A nanobody for a Nitrospirota protein-tyrosine-phosphatase

A tyrosine sits among the helices of this site, with a glutamate next door and valine and isoleucine nearby. It belongs to our target, a protein-tyrosine-phosphatase from Nitrospirota. Every structure here is modeled, so read each effect on binding as a prediction.

The target: MSNSKTSCLSMQDLSIEKKTKILTVCTGNICRSPMAEGILRMIFQAHPSIVVSSAGTHALEGNPATEFSVLASMEKGIDITGHRARPLDGALIRSSSIILCMEPAHVEWLISLESSVYERVYNLADFSETTGSKRKIADPYGCSLREYRLCFAEINKCIHNFIVVGREKNLL

The starting nanobody: QVQLQESGGGLVQAGGSLRLSCAASGSIFSDAFMGWYRQAPGKQREFVAISFETVNIAAGSVKGRFTISRDNAKNTVYLQMNSLEPEDTAVYYCNVRDKYVRYWGQGTQVTVSA

A model of the two together, with the target as the first chain:
Amino acid sequence: MSNSKTSCLSMQDLSIEKKTKILTVCTGNICRSPMAEGILRMIFQAHPSIVVSSAGTHALEGNPATEFSVLASMEKGIDITGHRARPLDGALIRSSSIILCMEPAHVEWLISLESSVYERVYNLADFSETTGSKRKIADPYGCSLREYRLCFAEINKCIHNFIVVGREKNLL
Amino acid sequence: QVQLQESGGGLVQAGGSLRLSCAASGSIFSDAFMGWYRQAPGKQREFVAISFETVNIAAGSVKGRFTISRDNAKNTVYLQMNSLEPEDTAVYYCNVRDKYVRYWGQGTQVTVSA
């Protein structure tokens, strides 16, 4: 039995795999969203169908992650020293499968720019177990390393809860 | 558990207006997404309008004719539909997303006669 005729065509035509693109978003893309990106990359390092990136609503392109973001991440074995900030744009929003924002203002920014994506945009703090909170992951910029560590821990907890929910709902 | 009750549908002549309401029973957060979809016979369900925080957006196909608003004290979202056309005939569904949990109404029929 011969089965060789489909492999050449299928390699070229099937090389475009469907990927789940997860985008994390904050304002500057130098504190919160790079830490979230790093955590997600670590979690999904064995899952090539999941691609993680980050961007900012008001990012200065090319800026590295802040020193304290790098330190807080590295303490947990996560290396974000290669991160470079980039601005959010319509093409990036439209190509993303899931968008994780740090606060409602980021969500408002996204849906004002691309209303069609509201079904796949989430406020990461909504995956916290805390009731009655401010419903945001506070920006640690300008604060101490301690505040960056607390921010990292909150992001990490929310991400793990998001993954549980996402698997239950067949998003991941 | 949240239940959604739509009202305000019915039969109207072209050029007329209707106001749809959707009341959510149960506890939802004031920053839930609340919105409207519609499905015409033989067509896919399509987005009509969404309200989130201070943002109220209508789909391009109905922009300028349809306006979404909400009253958080009543857990109610409204769809004001003006200058109705026969092509607006559909079942209109309320949708709420509270954090990551989605709720759908049973739908209300809107019929626009020529």

Numbering runs sequentially along each chain rather than by an antibody scheme. Every residue we name up to 102 is the binder's, and every one from 104 onward is the target's. Each round modifies the running best, initially the starting nanobody.

Q: What happens with glutamate in place of Ala58, in CDR2?

A: The prediction is essentially level, so the starting design stays. Neither residue holds a lasting contact with the target, although the binder's Ile57 now reaches Ile111.

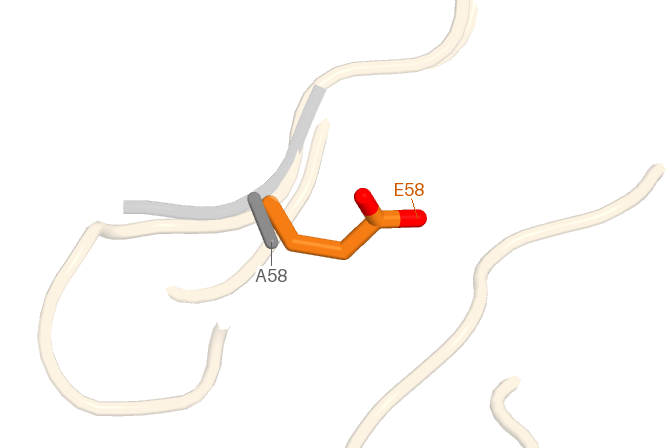
Glutamate in place of Ala58, with the old side chain gray, the new one orange, and no target residue (blue in the close-ups) near enough to draw. Here and below, any dashes link polar atoms that lie close in one sampled model; a bond that most other predictions lack is treated as absent in the text.

Q: What about tyrosine in place of Phe33, in CDR1, with valine in place of Phe52, in CDR2?

A: This is a far poorer predicted binder. Tyr33 trades Val107 for Ile111, stays against Tyr118 and hydrogen-bonds to the target's backbone. Phe52 covers Pro104, Val107, Glu108 and Ile111, but valine reaches only Ile111. Lost coverage may be the cost, though either change could be responsible.

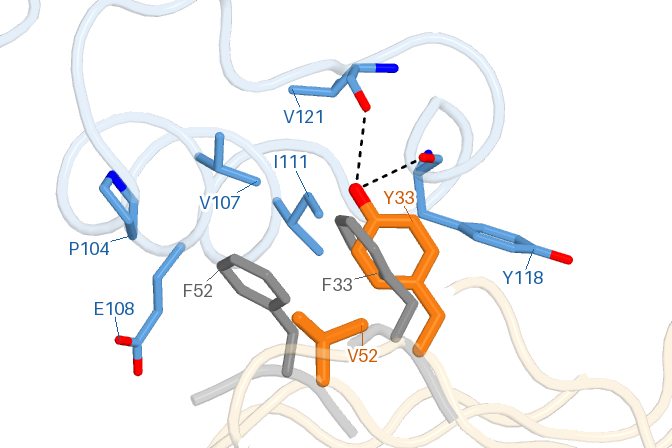
Tyrosine in place of Phe33 and valine in place of Phe52, with the target's Val107, Ile111 and Tyr118.

Q: How does aspartate in place of Tyr100, in CDR3, fare?

A: It comes out far behind in the prediction. The tyrosine rests on the target's Tyr122, Phe127 and Val165, while the variant cannot be placed reliably. A short, charged side chain probably suits this greasy patch badly.

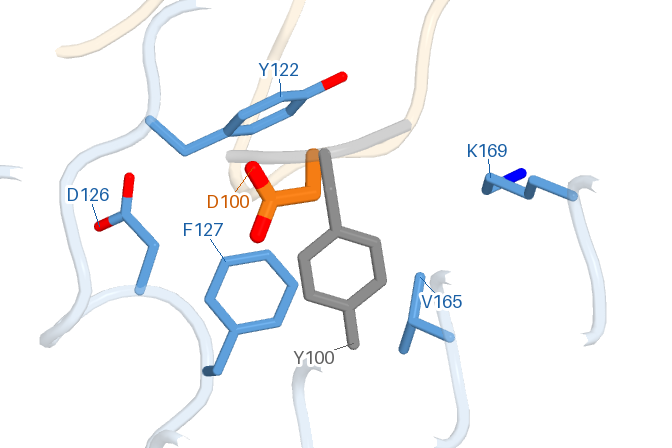
Aspartate in place of Tyr100, overlaid on the earlier pose beside the target's Tyr122, Phe127 and Val165.

Q: Suppose we put tyrosine in place of Phe52 and glutamate in place of Ala58?

A: The pair is a better predicted binder and becomes the running best. Glu58 still finds no stable partner and made little difference alone, which points toward Tyr52. Its ring covers the same residues as phenylalanine, so the contacts leave the gain unexplained.

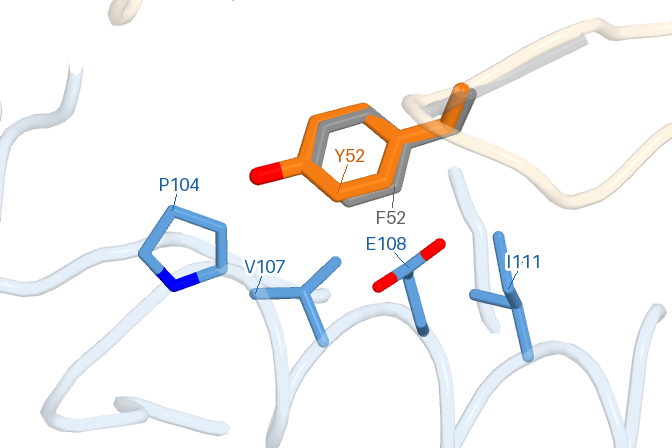
Tyrosine in place of Phe52, with the target's Pro104, Val107, Glu108 and Ile111.

Q: What follows from asparagine in place of Tyr52, with arginine in place of Lys99 in CDR3?

A: We expect a weaker binder. Asn52 exchanges the ring's broad contact for a hydrogen bond to Glu108. Arg99 keeps lysine's contact with Asp126 and lies against the target's Arg135, a like charge already close to the lysine. Lost packing or repulsion could each contribute.

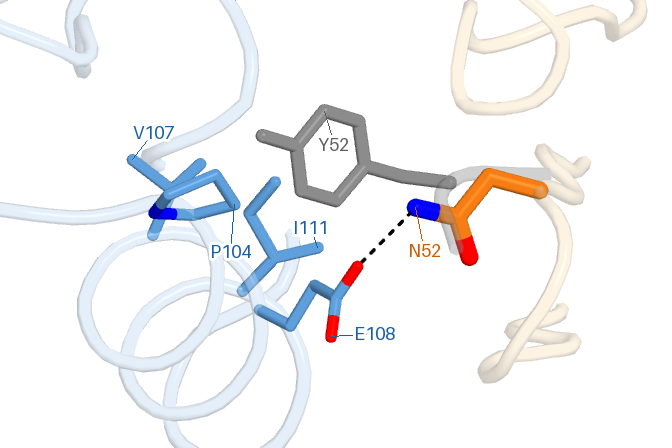
Asparagine in place of Tyr52, with the target's Pro104, Val107, Glu108 and Ile111.

Q: Within CDR3, what of proline in place of Arg97 and tryptophan in place of Arg102?

A: The design is far inferior by the score and has no dependable pose. Arg97 hydrogen-bonds to the backbone of Tyr118 and Val121 and leans on Tyr122, whereas Arg102 only grazes Glu119. Proline cannot donate such bonds, a plausible cause that we cannot separate from the tryptophan.

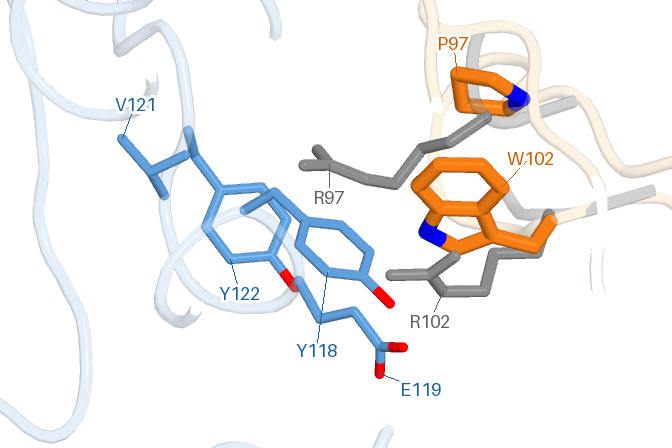
Proline in place of Arg97 and tryptophan in place of Arg102, overlaid on the earlier pose near the target's Tyr118, Glu119, Val121 and Tyr122.

Q: And threonine in place of Val55, in CDR2, with alanine in place of Arg97?

A: The pair falls far behind in the prediction. Thr55 gives up valine's hold on Glu108 and Ile111, and Ala97 touches Tyr118 without arginine's backbone bonds. The binder shifts, and its framework Tyr37 loses hydrogen bonds to Tyr118 and Glu119. Either change might loosen the fit.

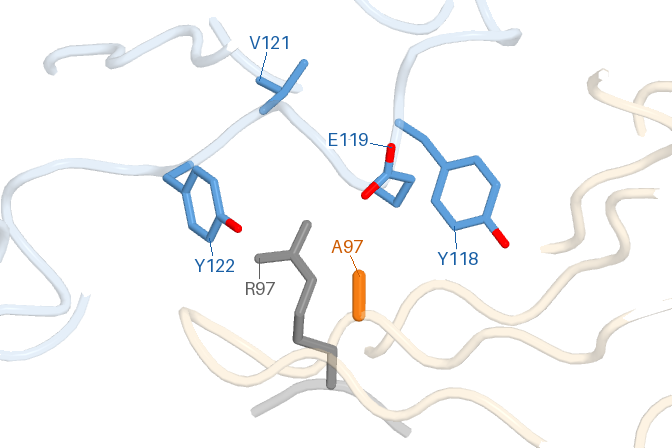
Alanine in place of Arg97, with the target's Tyr118, Glu119, Val121 and Tyr122.

Q: What does arginine in place of Tyr52 do?

A: It is expected to be a much weaker binder. Arginine might seem a natural partner for Glu108, yet it merely brushes that residue and Pro104, and the binder's Glu53, Thr54 and Val55 all lose contacts. The ring appears to seat this whole stretch of CDR2.

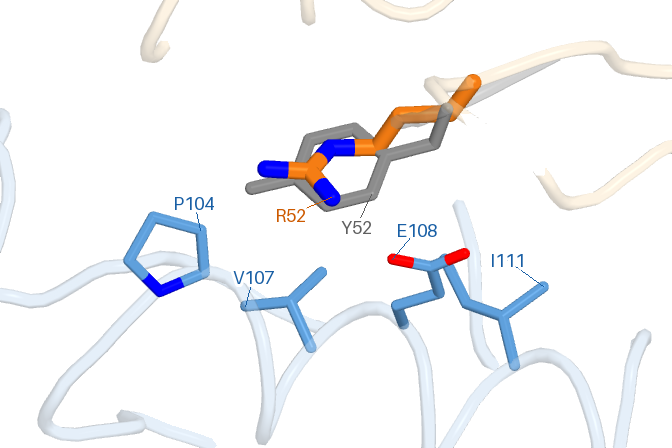
Arginine in place of Tyr52, with the target's Pro104, Val107, Glu108 and Ile111.

Q: Where do tryptophan in place of Phe33 and valine in place of Arg97 take us?

A: To a far poorer predicted binder, with no trustworthy pose. Phe33 touches Val107, and a larger ring may crowd that spot. Valine also lacks Arg97's means of bonding to the target's backbone, so the blame remains undivided.

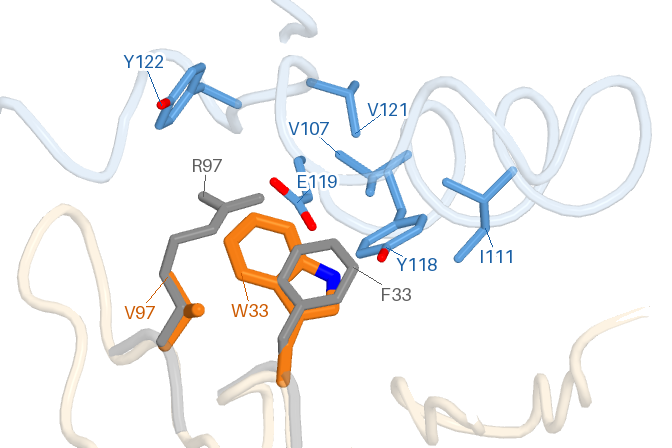
Tryptophan in place of Phe33 and valine in place of Arg97, overlaid on the earlier pose near the target's Val107, Tyr118 and Val121.

Q: What about glycine in place of Phe33?

A: It comes out ahead in the prediction and is carried forward. Glycine gives up Val107 and scarcely meets Tyr118. The binder's Tyr37 and Phe47 leave Tyr118, while Asp31 gains contact with Arg135, Phe47 with Ser115, and Ile57 with Ser112. Removing the ring may let the surfaces settle together differently.

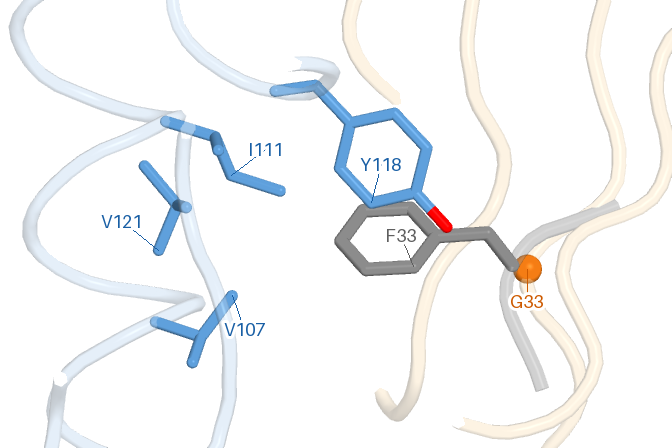
Glycine in place of Phe33, with the target's Val107, Ile111, Tyr118 and Val121.

Q: How does glutamate in place of Asn95, in CDR3, compare?

A: It is inferior by the score. Both residues only skim Tyr118. The binder's Arg102 swaps its backbone bond to Glu119 for a salt bridge, and Arg97 loses a hydrogen bond to Tyr118, so the new charge may unsettle the nearby arginines.

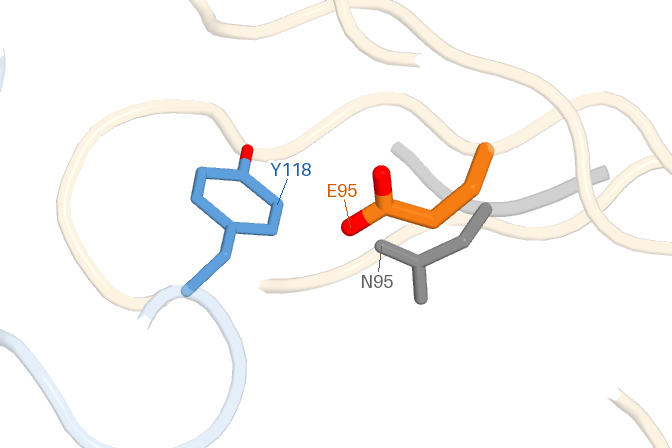
Glutamate in place of Asn95, beside the target's Tyr118.

Q: With Gly33 present, what does aspartate in place of Tyr100 do?

A: Again we expect a much weaker binder, and its pose is uncertain. The ring now touches Asp126 as well as Tyr122, Phe127 and Val165. Aspartate would remove that packing and could repel Asp126.

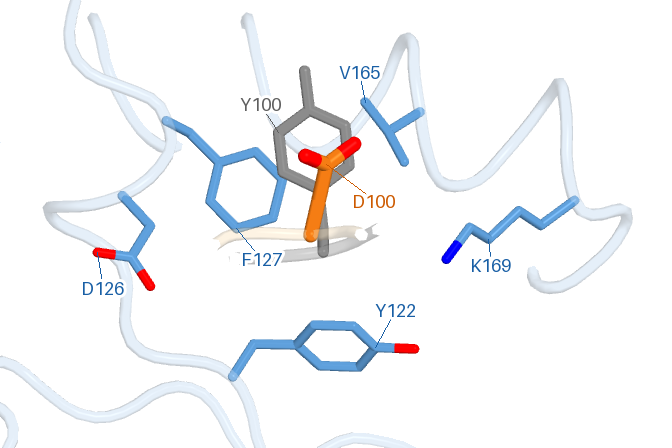
Aspartate in place of Tyr100, with the target's Tyr122, Asp126, Phe127 and Val165.

Q: Consider alanine in place of Gly33 and phenylalanine in place of Tyr52: what results?

A: A far poorer predicted binder. Ala33 presses on Tyr118, while Phe52 keeps Val107, Glu108 and Ile111 but loses tyrosine's contact with Tyr118. The added methyl, the missing hydroxyl or both may disturb the fit there.

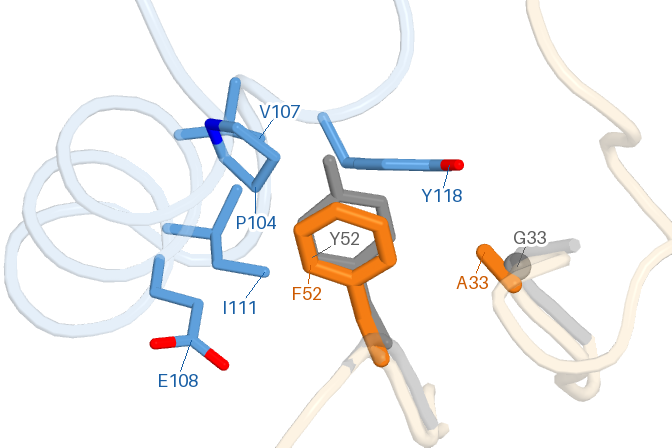
Alanine in place of Gly33 and phenylalanine in place of Tyr52, with the target's Val107, Ile111 and Tyr118.

Q: What about alanine in place of Val55 and serine in place of Arg102?

A: The prediction hardly moves, and the running best stands. Ala55 replaces packing on Glu108 and Ile111 with a backbone hydrogen bond to Glu108. Ser102 loses arginine's contacts with Glu119 and Tyr122, but the binder's Arg45 forms a salt bridge to Glu119, perhaps compensating.

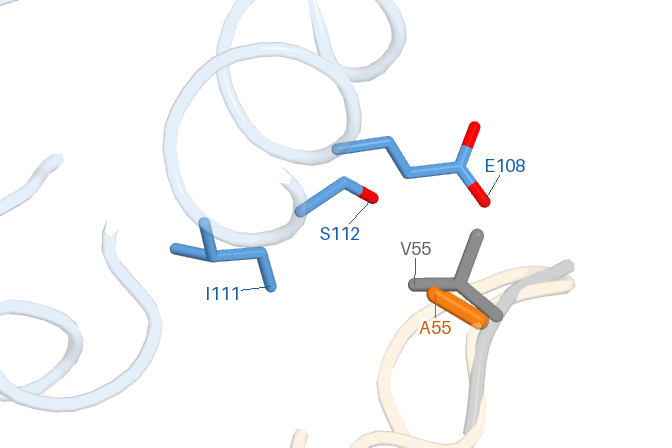
Alanine in place of Val55, with the target's Glu108, Ile111 and Ser112.

Q: And leucine in place of Val55, with aspartate in place of Arg97?

A: The pair is far inferior by the score and cannot be positioned with confidence. Leucine adds bulk where valine meets Glu108 and Ile111. Aspartate offers a negative charge to backbone oxygens that accept bonds from arginine, a likely mismatch, though untested alone.

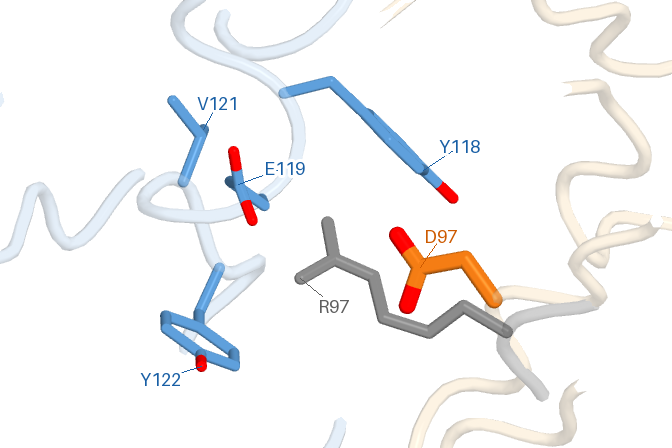
Aspartate in place of Arg97, overlaid on the earlier pose near the target's Tyr118, Glu119, Val121 and Tyr122.

Q: What happens with asparagine in place of Ile57, in CDR2?

A: This is expected to be a stronger binder and becomes the running best. Isoleucine rests against Ile111, Ser112 and Ser115. Asparagine keeps Ser115 and hydrogen-bonds to the backbone of Ile111 and Ser112, while the binder's Glu58 gains a backbone bond to Ser115. A small amide seems to satisfy polar groups that isoleucine only covers.

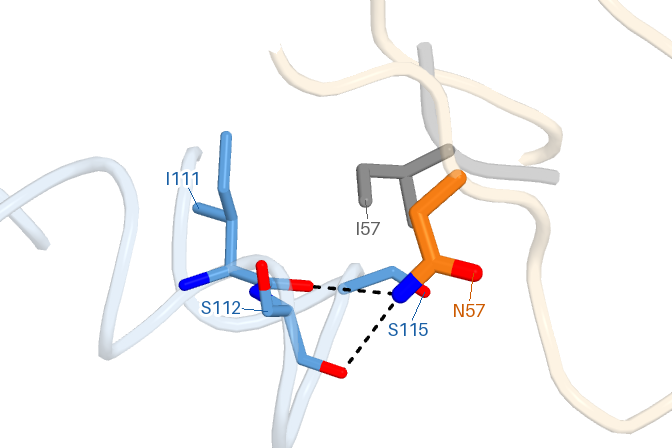
Asparagine in place of Ile57, with the target's Ile111, Ser112 and Ser115.

Q: What does tryptophan in place of Asn57 do?

A: It lands far behind in the prediction. The ring touches the same residues, but asparagine's hydrogen bonds disappear, as does the one from Glu58. Bulk is apparently no substitute for polar pairing here.

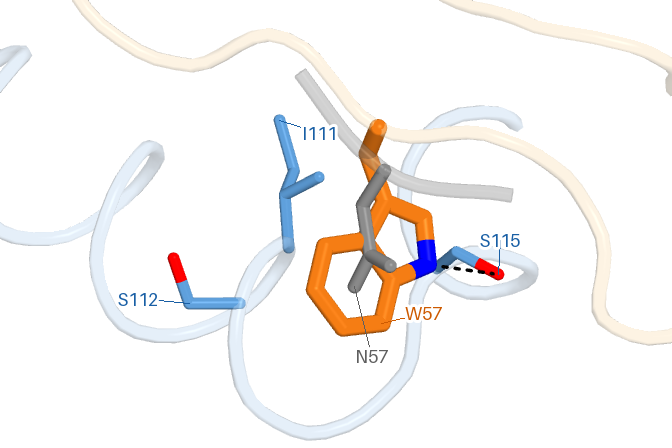
Tryptophan in place of Asn57, with the target's Ile111, Ser112 and Ser115.

The best design overall carries Gly33, Tyr52, Asn57 and Glu58. It is a far better predicted binder than the start, with a confidently modeled interface.

Its sequence: QVQLQESGGGLVQAGGSLRLSCAASGSIFSDAGMGWYRQAPGKQREFVAISYETVNNEAGSVKGRFTISRDNAKNTVYLQMNSLEPEDTAVYYCNVRDKYVRYWGQGTQVTVSA

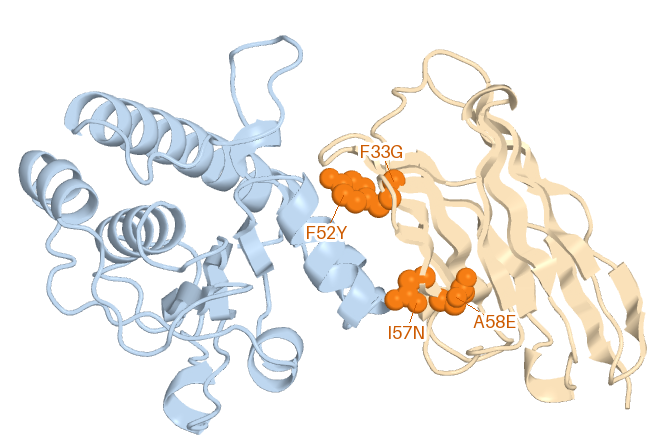
The final complex, with the target pale blue, the binder pale orange and the side chains that differ from the start as orange spheres.

So what does this target want? The predictions favor aromatic rings on two patches: the binder's Tyr52 across Pro104, Val107, Glu108, Ile111 and Tyr118, and its Tyr100 on Tyr122, Phe127 and Val165. They favor hydrogen-bond donors facing the target's backbone, with Asn57 at Ile111 and Ser112, and Arg97 at Tyr118 and Val121, although Arg97 is only ever replaced alongside another change. Glycine is preferred at binder position 33, while position 58, and positions 55 and 102 together, show some tolerance. The predictions argue against losing the ring at 52, placing an acid at 95 or 100, and putting a bulky ring at 57.